The target was a histidine kinase/HSP90-like ATPase domain-containing protein from Flavobacteriaceae: MAEINKEKQIELYRILQELMVNMRKHSEASLVAITFQNIKNQYTINYSDNGLGLNLETLTFKNGLANVETRIKSINGTITFDSALNNGFKAFISFKN

The starting antibody Fv, numbered sequentially along each chain, was: VH: QVQLQESGPGLVKPSETLSLTCTVSGFPIRYQIHHWVRQAPGKGLEWLGVIHTDGDTDYNTPFTSRLTISVDTSKNQFSLKLSSVTAADTAVYYCARQQEMYLSHWGQGTLVTVSS VL: EIVLTQSPDFQSVTPKEKVTITCRASQSVDTNLHWYQQKPDQSPKLLIKHVSESVSGIPSRFSGSGSGTDFTLTINSLEAEDAATYYCQQQDDGIVTFGQGTKLEIK

Modelled complex:
């Protein structure tokens, strides 16, 4: 975390905050796991929860993630999503410092 | 369940463009990262390139001048075009879906032969 | 570019024995190293992820170890169906590299 520049730290905090808010609204998870890694200046963040999973094609989900995707672009990162019925919601973030 | 299926012509003439499509079912492709990988007969796996969720691409260095990967999210498909092919481009072509940093799902592969 | 070098290229093996396959990276990949199995005329299949993490549906005789630059895939008590080619893989900044492959044949 101290190795990430200040502007990216602020955006990353807001990305995680918005992701958590979106997941509370849509997943009903009781447990959330977030894992951080730094491999050769490539930072990765793995979000996983134990919620109900979501249909990623609904308009409500798409609108709820728009802010997250916009912030990810501002740090030149990528975000992917995975979900299955009753198998929780997963997000994987990757970016360079 | 996520499934990937390659499709396209099995025979391509030298100097022409090899064109393949991967159809993904069971998951919207806009939320995932996808790759093309090939394998010449009797040889190892050769990574060709990747298309990211924002449409950005990265290509293996030998292919940067000949390779184009594109996506059509309305059809849940992504595609490969390899121009100016020679016999050296004869291979089984695979599409694959990335999860985290590994390739979790692969198509069955389709053989493309470059011959006159 | 990160180069992955596997050893051996080929090995003739006896059922029930322990088999090890190595993968060496030209620079550290930490734990971002994954293994695939490719049986004849089939697509590659994910076998081990993140060096040592199990994958659903993969027999427990397959295990992985290592870190940094040196990695090992182990098959405890080899079975005939394990005749295949094995690949290691890493990804760095969107760029994927595979090892050259290790082919196992049953004697």
């Amino acid at each position: 975390m101290a190795e990430i520049n200040k502007e990216k730290q602020i955006e990353l905090y807001r990305i995680l905050q918005e992701l958590m808010v979106n997941m509370r609204k849509h997943s009903e998870a009781s447990l959330v796991a977030i894992t951080f890694q730094n491999i050769k200046n490539q930072y990765t963040i793995n979000y996983s929860d134990n919620g109900l999973g979501l249909n990623l094609e609904t308009l409500t989900f798409k609108n709820g993630l728009a802010n997250v995707e916009t912030r990810i672009k501002s740090i030149n990162g990528t975000i992917t999503f995975d979900s299955a019925l009753n198998n929780g919601f997963k997000a994987f973030i990757s970016f360079k410092n | 369940q996520v499934q990937l299926q390659e499709s396209g012509p099995g025979l391509v003439k030298p100097s022409e463009t090899l064109s393949l499509t991967c159809t993904v079912s069971g998951f919207p492709i806009r939320y995932q990262i996808h790759h093309w990988v090939r394998q010449a007969p009797g040889k190892g796996l050769e990574w060709l390139g990747v298309i990211h969720t924002d449409g950005d691409t990265d290509y293996n260095t030998p292919f940067t001048s000949r390779l184009t990967i594109s996506v059509d999210t309305s059809k849940n498909q992504f595609s490969l075009k390899l121009s100016s092919v020679t016999a050296a481009d004869t291979a089984v072509y695979y599409c694959a879906r990335q999860q985290e940093m590994y390739l979790s799902h692969w198509g069955q592969g389709t053989l493309v032969t470059v011959s006159s | 570019e990160i180069v992955l070098t596997q050893s051996p290229d080929f090995q003739s093996v006896t059922p029930k024995e322990k088999v090890t396959i190595t993968c060496r990276a030209s620079q550290s990949v930490d734990t971002n190293l994954h293994w695939y199995q490719q049986k004849p005329d089939q697509s590659p299949k994910l076998l081990i992820k993140h060096v040592s993490e199990s994958v659903s549906g993969i027999p427990s005789r397959f295990s992985g170890s290592g870190s940094g630059t040196d990695f090992t895939l182990t098959i405890n008590s080899l079975e005939a169906e394990d005749a295949a080619t094995y690949y290691c893989q890493q990804q760095d900044d969107g760029i994927v590299t595979f090892g050259q492959g290790t082919k196992l044949e049953i004697k």

Every structure and outcome here reflects how a prediction model saw the interface, and none was measured in a laboratory.

Round 1 put tyrosine in place of VH Arg30 and arginine in place of VH Gln32, and ranked far lower than the starting design, which served as the template. Arg30 had formed a salt bridge with target Glu69, and Gln32 a hydrogen bond to the backbone of target Phe81. The variant could not be placed reliably, and disturbing either interaction may have been responsible.

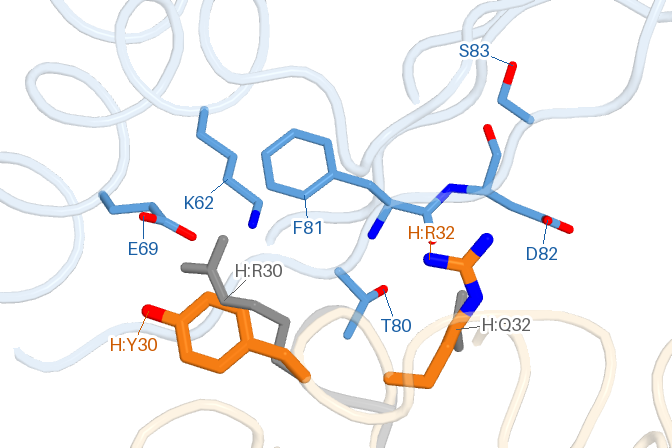
VH Tyr30 and Arg32, laid onto the earlier pose near target Glu69 and Phe81, with old side chains gray, new ones orange and target residues blue. Only one of the repeated predictions is pictured each time, with dashes for its possible hydrogen bonds; the description keeps to bonds found in a majority of the models.

Round 2 combined arginine in place of VH Phe27, tryptophan in place of VH Glu100 and tyrosine in place of VL Asp93. It came out far behind in the prediction. In the template, Phe27 lay against target Leu56, Phe81 and Asp82, Glu100 rested on target Phe92, and Asp93 paired with target Lys96. With all three sites altered and no dependable structure, the cause could not be narrowed down.

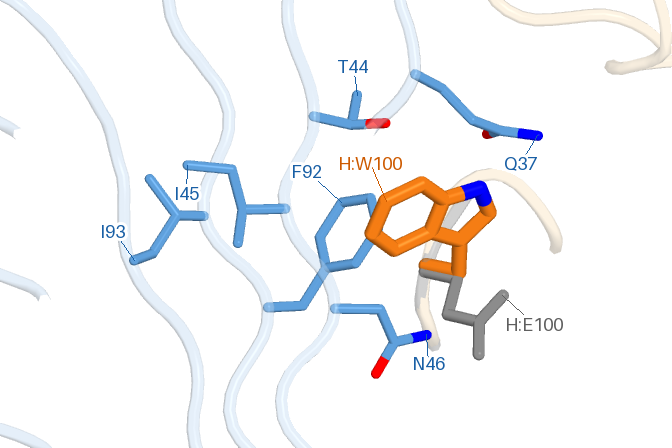
Tryptophan in place of VH Glu100, laid onto the earlier pose near target Asn46 and Phe92.

With serine in place of VH Thr53 and aspartate in place of VL Val29, round 3 ranked lower. Where threonine had grazed target Ile79 and Thr80, serine hydrogen-bonded to the Ile79 backbone, and VH Asp54 gained contact with target Lys73. VL position 29 still only brushed target Ile39, but neighbouring VL Asp30 lost its packing there. Putting a charge where valine may have supported the loop possibly outweighed the gains.

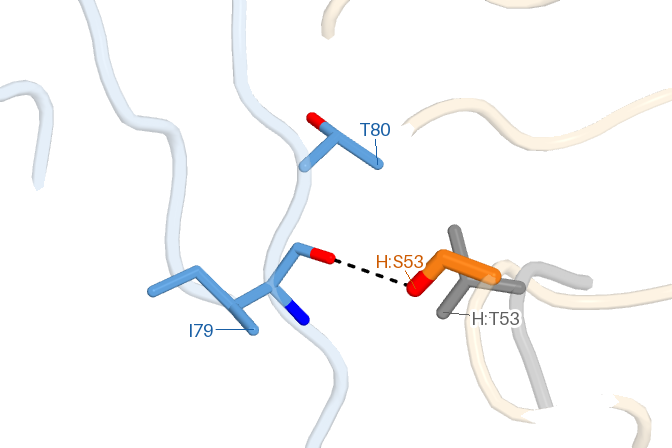
Serine in place of VH Thr53, beside target Ile79 and Thr80.

Round 4, with alanine in place of VH Pro28 and leucine in place of VH Arg30, ranked far lower. Proline had sat against target Glu57 and may have stiffened CDR-H1, while leucine had no charge to offer target Glu69. Either loss could explain why the model found no convincing arrangement.

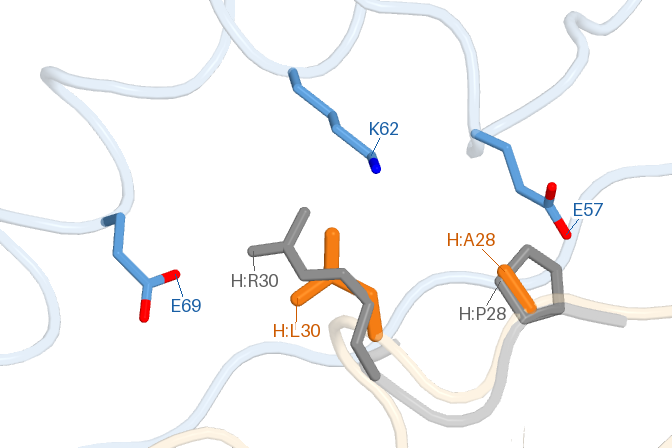
Alanine and leucine in place of VH Pro28 and Arg30, with target Glu57, Lys62 and Glu69.

Glutamate in place of VH His52 and tyrosine in place of VL Asp30 left round 5 about level with the template. VH position 52 stayed at the fringe of target Thr78. The tyrosine kept the contact with target Ile39 and extended to Lys40, but the pair brought no net benefit and was not kept.

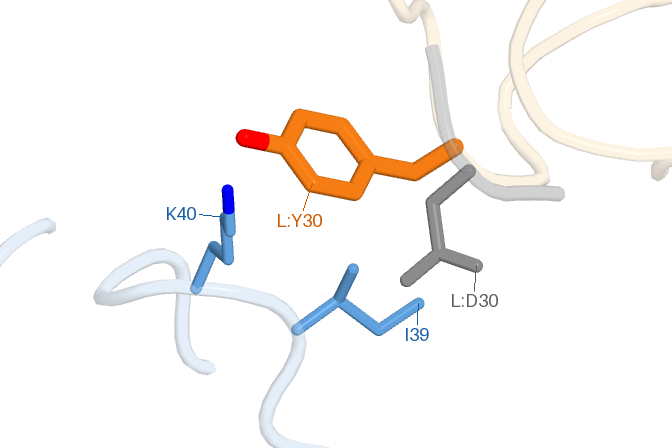
Tyrosine in place of VL Asp30 near target Ile39 and Lys40, with the old binder laid onto the new pose.

Round 6 introduced glycine in place of VH Arg30, methionine in place of VL Asn32 and tyrosine in place of VL Asp92, and fell far behind. Asn32 had only skimmed target Ile39, and Asp92 had no consistent partner. No trustworthy complex emerged, but removing the salt bridge to target Glu69 seemed the likeliest cause.

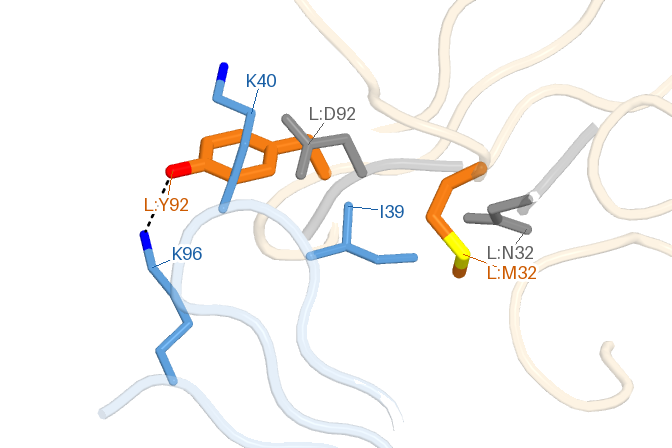
Methionine and tyrosine in place of VL Asn32 and Asp92, with target Ile39, Lys40 and Lys96.

In round 7, tyrosine in place of VH Arg30 and phenylalanine in place of VH Glu100 ranked far lower. Aromatic rings replaced the charged side chains that had met target Glu69 and Phe92, and the placement became uncertain. Every replacement of Arg30 so far had fared this way, although none had been made alone.

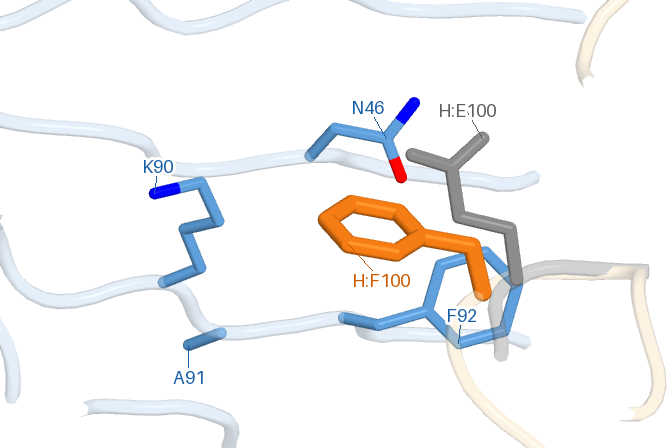
Phenylalanine in place of VH Glu100, with target Asn46, Lys90 and Phe92.

Round 8 put phenylalanine in place of both VH Tyr31 and VH Glu100, and came out far behind. Tyr31 had packed against target Leu56 and Phe81 and hydrogen-bonded to the backbone of each. The model could not settle on a pose even with VH Arg30 intact, which pointed to the missing hydroxyl, the ring at VH position 100, or both.

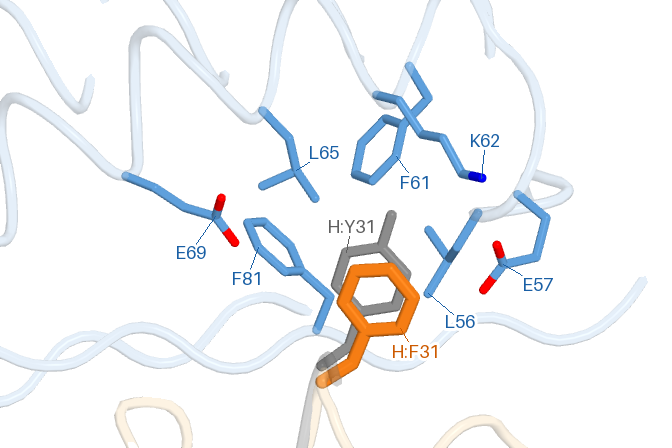
Phenylalanine in place of VH Tyr31, with target Leu56, Phe61 and Phe81.

Round 9 put histidine in place of VH Ile33 and phenylalanine in place of VH Met101. It ranked higher and became the template. Histidine retained isoleucine's contact with target Thr80 and added Thr78, while phenylalanine retained methionine's contact with target Phe92 and added Thr44. Flat rings plausibly covered these strands more fully, though their contributions could not be separated.

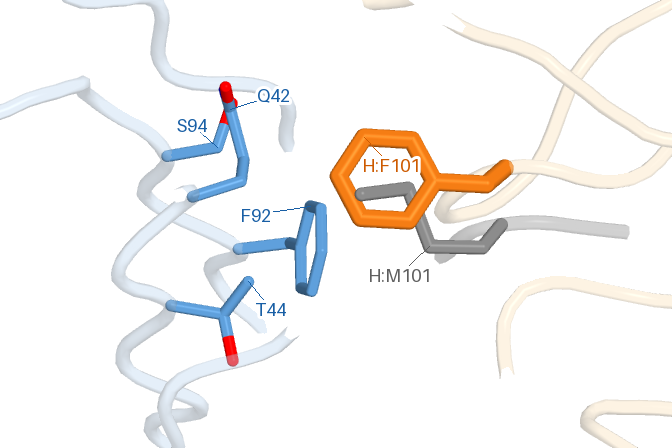
Phenylalanine in place of VH Met101, beside target Thr44 and Phe92.

With valine in place of VH Thr53 and aspartate in place of VH Ser104, round 10 came out ahead, and both substitutions were carried forward. Valine settled against target Thr78 and Thr80, where threonine had made only glancing contact with the strand. VH Gln32 also gained packing on Thr80, although VH Tyr31 lost its hydrogen bond to target Leu56 and its contact with Phe61. VH position 104 had no steady partner before or after, so exchanging a hydroxyl for a methyl at 53 was the more evident explanation.

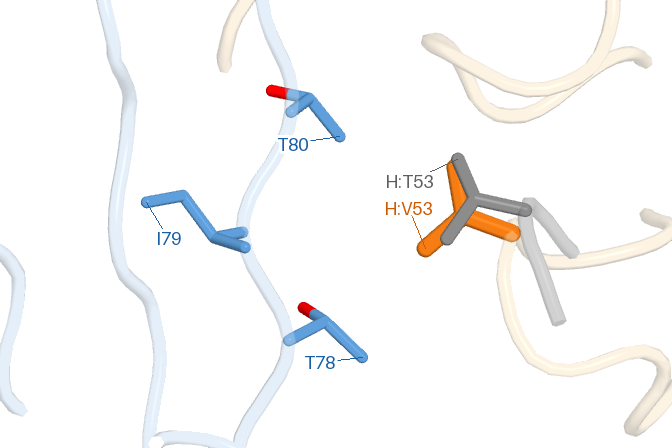
Valine in place of VH Thr53, beside target Thr78, Ile79 and Thr80.

Lysine in place of VH His33 and glutamine in place of VL Asp92 put round 11 far behind. Lysine still reached target Thr78 and Thr80, but VH Val53 lost both and VH Gln32 lost its packing on Thr80. Glutamine also gave up the salt bridge that Asp92 made with target Lys40 in this template. VH Tyr31 regained the contacts lost in round 10, apparently too little compensation.

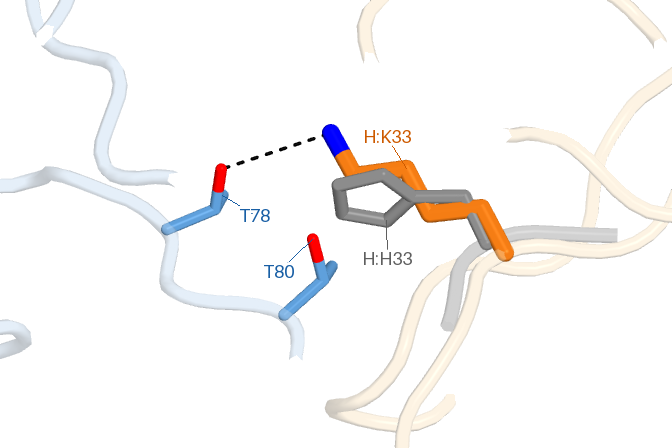
Lysine in place of VH His33, beside target Thr78 and Thr80.

Round 12 tried lysine in place of VH Arg30, glutamate in place of VH Gln32 and tryptophan in place of VH Phe101, and ranked far lower. The new contacts could not be modelled with confidence. Lysine may have reached target Glu69 less well, glutamate lacked the amide that had bonded to the target Phe81 backbone, and tryptophan may have crowded target Thr44 and Phe92.

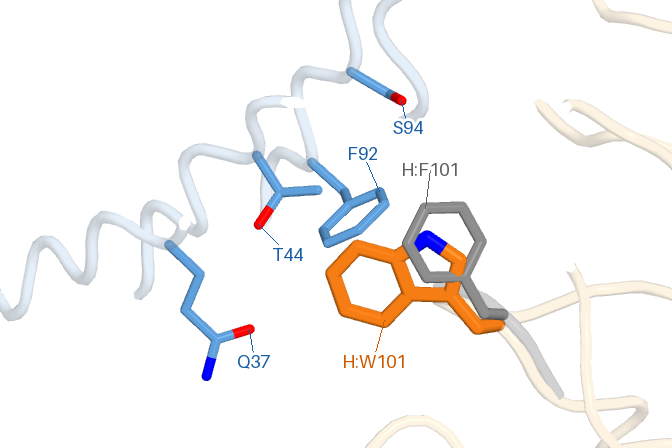
Tryptophan in place of VH Phe101, laid onto the earlier pose near target Thr44 and Phe92.

In round 13, threonine in place of both VH Glu100 and VL Ser28 ranked lower. The shorter side chain at 100 still touched target Phe92 but lost the template's hydrogen bond to target Asn46. New packing of VL Thr28 on target Lys40 and VH Tyr31 on target Leu65 did not rescue the design, suggesting that glutamate's reach mattered.

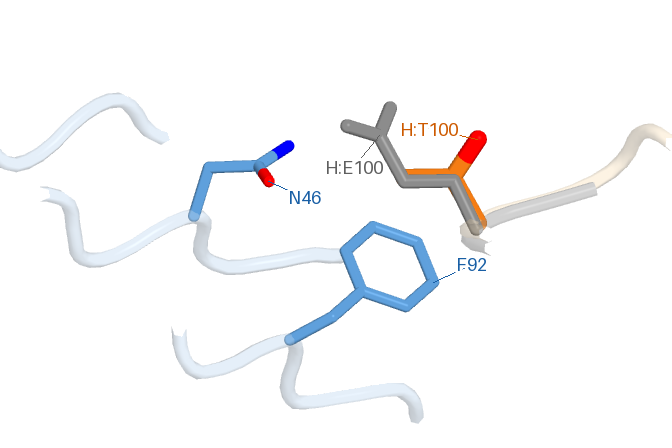
Threonine in place of VH Glu100, with target Asn46 and Phe92.

Round 14, with phenylalanine in place of VH Pro28 and tyrosine in place of VH Arg97, came out behind. Position 28 kept target Glu57, but both it and VH Phe27 lost target Leu56. Tyrosine merely grazed target Asp82, arginine's former salt-bridge partner. These losses seemed to outweigh a restored hydrogen bond from VH Tyr31 to Leu56 and new contacts from VL Ser28 and Asp30 to target Lys40.

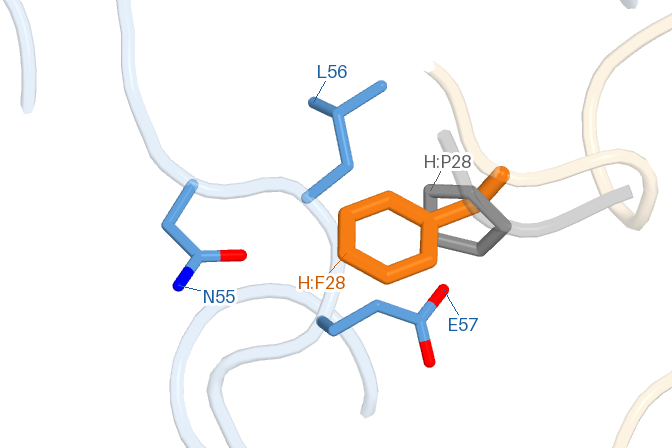
Phenylalanine in place of VH Pro28, with target Asn55, Leu56 and Glu57.

Round 15 put serine in place of VH Gly26 and asparagine in place of both VH Asp56 and VH Asp58. It ranked higher, and all three entered the template. The contacts did not explain this: position 26 remained marginal to target Glu57, and the other two had no stable partner before or after.

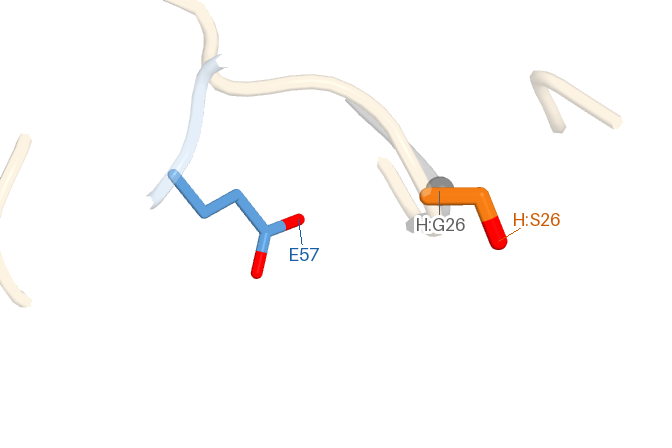
Serine in place of VH Gly26, near target Glu57.

Tyrosine in place of VH Val53 and aspartate in place of VL Ser28 left round 16 behind in the prediction. Tyrosine held target Thr78 but lost Thr80, while the aspartate, like serine, hardly reached target Lys40. Compact valine probably fitted the two threonines better than a long ring did.

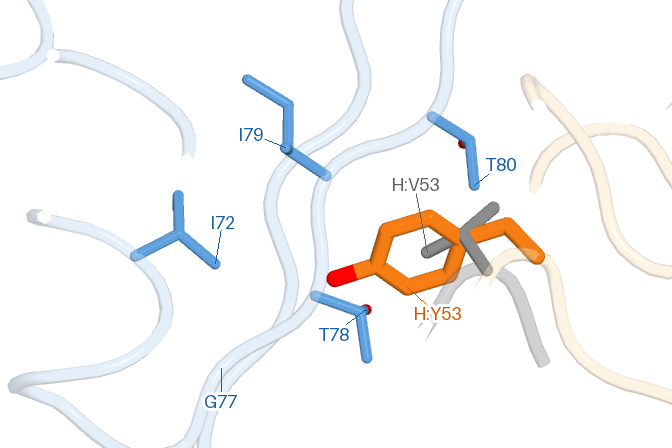
Tyrosine in place of VH Val53, with target Thr78, Ile79 and Thr80.

Round 17, with tyrosine in place of VH Phe101 and leucine in place of VL Ser28, ranked about the same, so the template stood. Tyrosine preserved the packing on target Thr44 and Phe92 and added a hydrogen bond to Ser94, and VL Thr31 gained one to target Gln37. Leucine stayed at the edge of target Lys40. The new bonds may only have repaid the cost of displacing water.

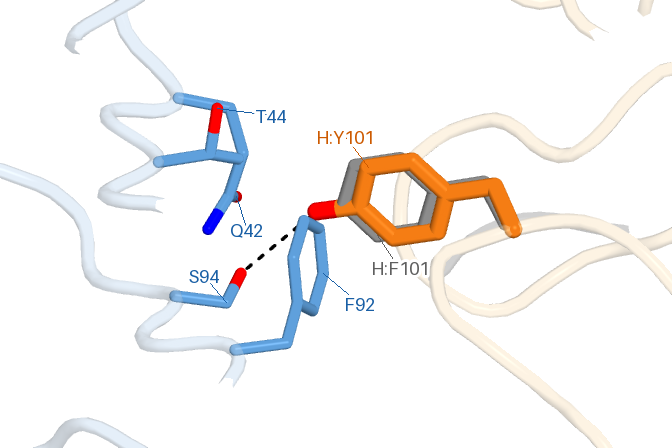
Tyrosine in place of VH Phe101, with target Thr44, Phe92 and Ser94.

In round 18, alanine in place of VL Val51 and threonine in place of VL Ile95 left the ranking essentially unchanged. Neither position engaged the target consistently in either design, and neither substitution was kept.

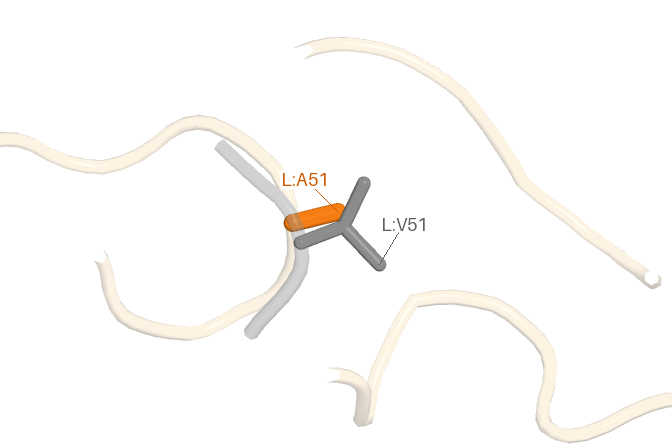
Alanine in place of VL Val51, with no target residue close enough to draw.

The best design overall was the template from round 15, which ranked far higher than the start. It carried VH Ser26, His33, Val53, Asn56, Asn58, Phe101 and Asp104, with VL unchanged, and its interface was predicted with confidence.

Its sequence was: VH: QVQLQESGPGLVKPSETLSLTCTVSSFPIRYQHHHWVRQAPGKGLEWLGVIHVDGNTNYNTPFTSRLTISVDTSKNQFSLKLSSVTAADTAVYYCARQQEFYLDHWGQGTLVTVSS VL: EIVLTQSPDFQSVTPKEKVTITCRASQSVDTNLHWYQQKPDQSPKLLIKHVSESVSGIPSRFSGSGSGTDFTLTINSLEAEDAATYYCQQQDDGIVTFGQGTKLEIK

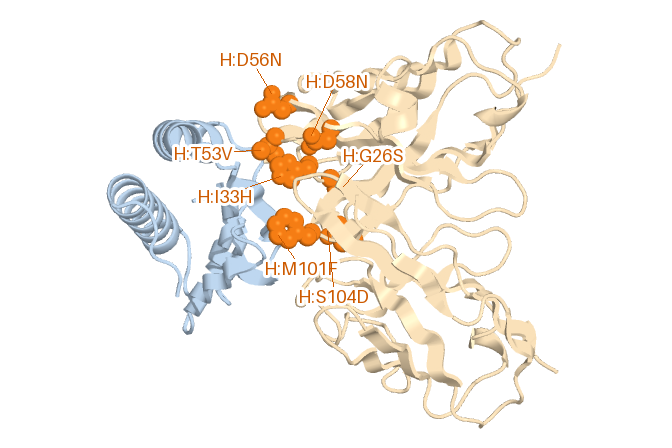
The final complex, with the target pale blue, the binder pale orange and side chains that differ from the start as orange spheres.

The predictions favored an interface carried mainly by VH. Ring-shaped side chains at VH Phe27, Pro28 and Tyr31 gathered around target Leu56, while VH Tyr31 and Gln32 hydrogen-bonded to the target Phe81 backbone. Target Thr78 and Thr80 were best covered by histidine at VH 33 and a compact nonpolar residue at VH 53. Target Thr44 and Phe92 suited phenylalanine or tyrosine at VH 101, next to a glutamate at VH 100 long enough to reach target Asn46. Salt bridges surrounded this packing, joining VH Arg30 to target Glu69, VH Arg97 to target Asp82, and VL Asp92 and Asp93 to target Lys40 and Lys96, respectively.

The predictions disfavored designs that replaced those charged residues, put a charge at VH 32, used lysine at VH 33, or placed an aromatic ring at VH 53 or 100. Each caution rested on combined substitutions, so none was established alone. Extra contacts from CDR-L1 never accompanied a better ranking. Two like-charge pairings remained unexamined, VH Asp104 near target Asp82 and VL Lys49 near target Lys90, and whether relieving them would improve predicted binding was left open.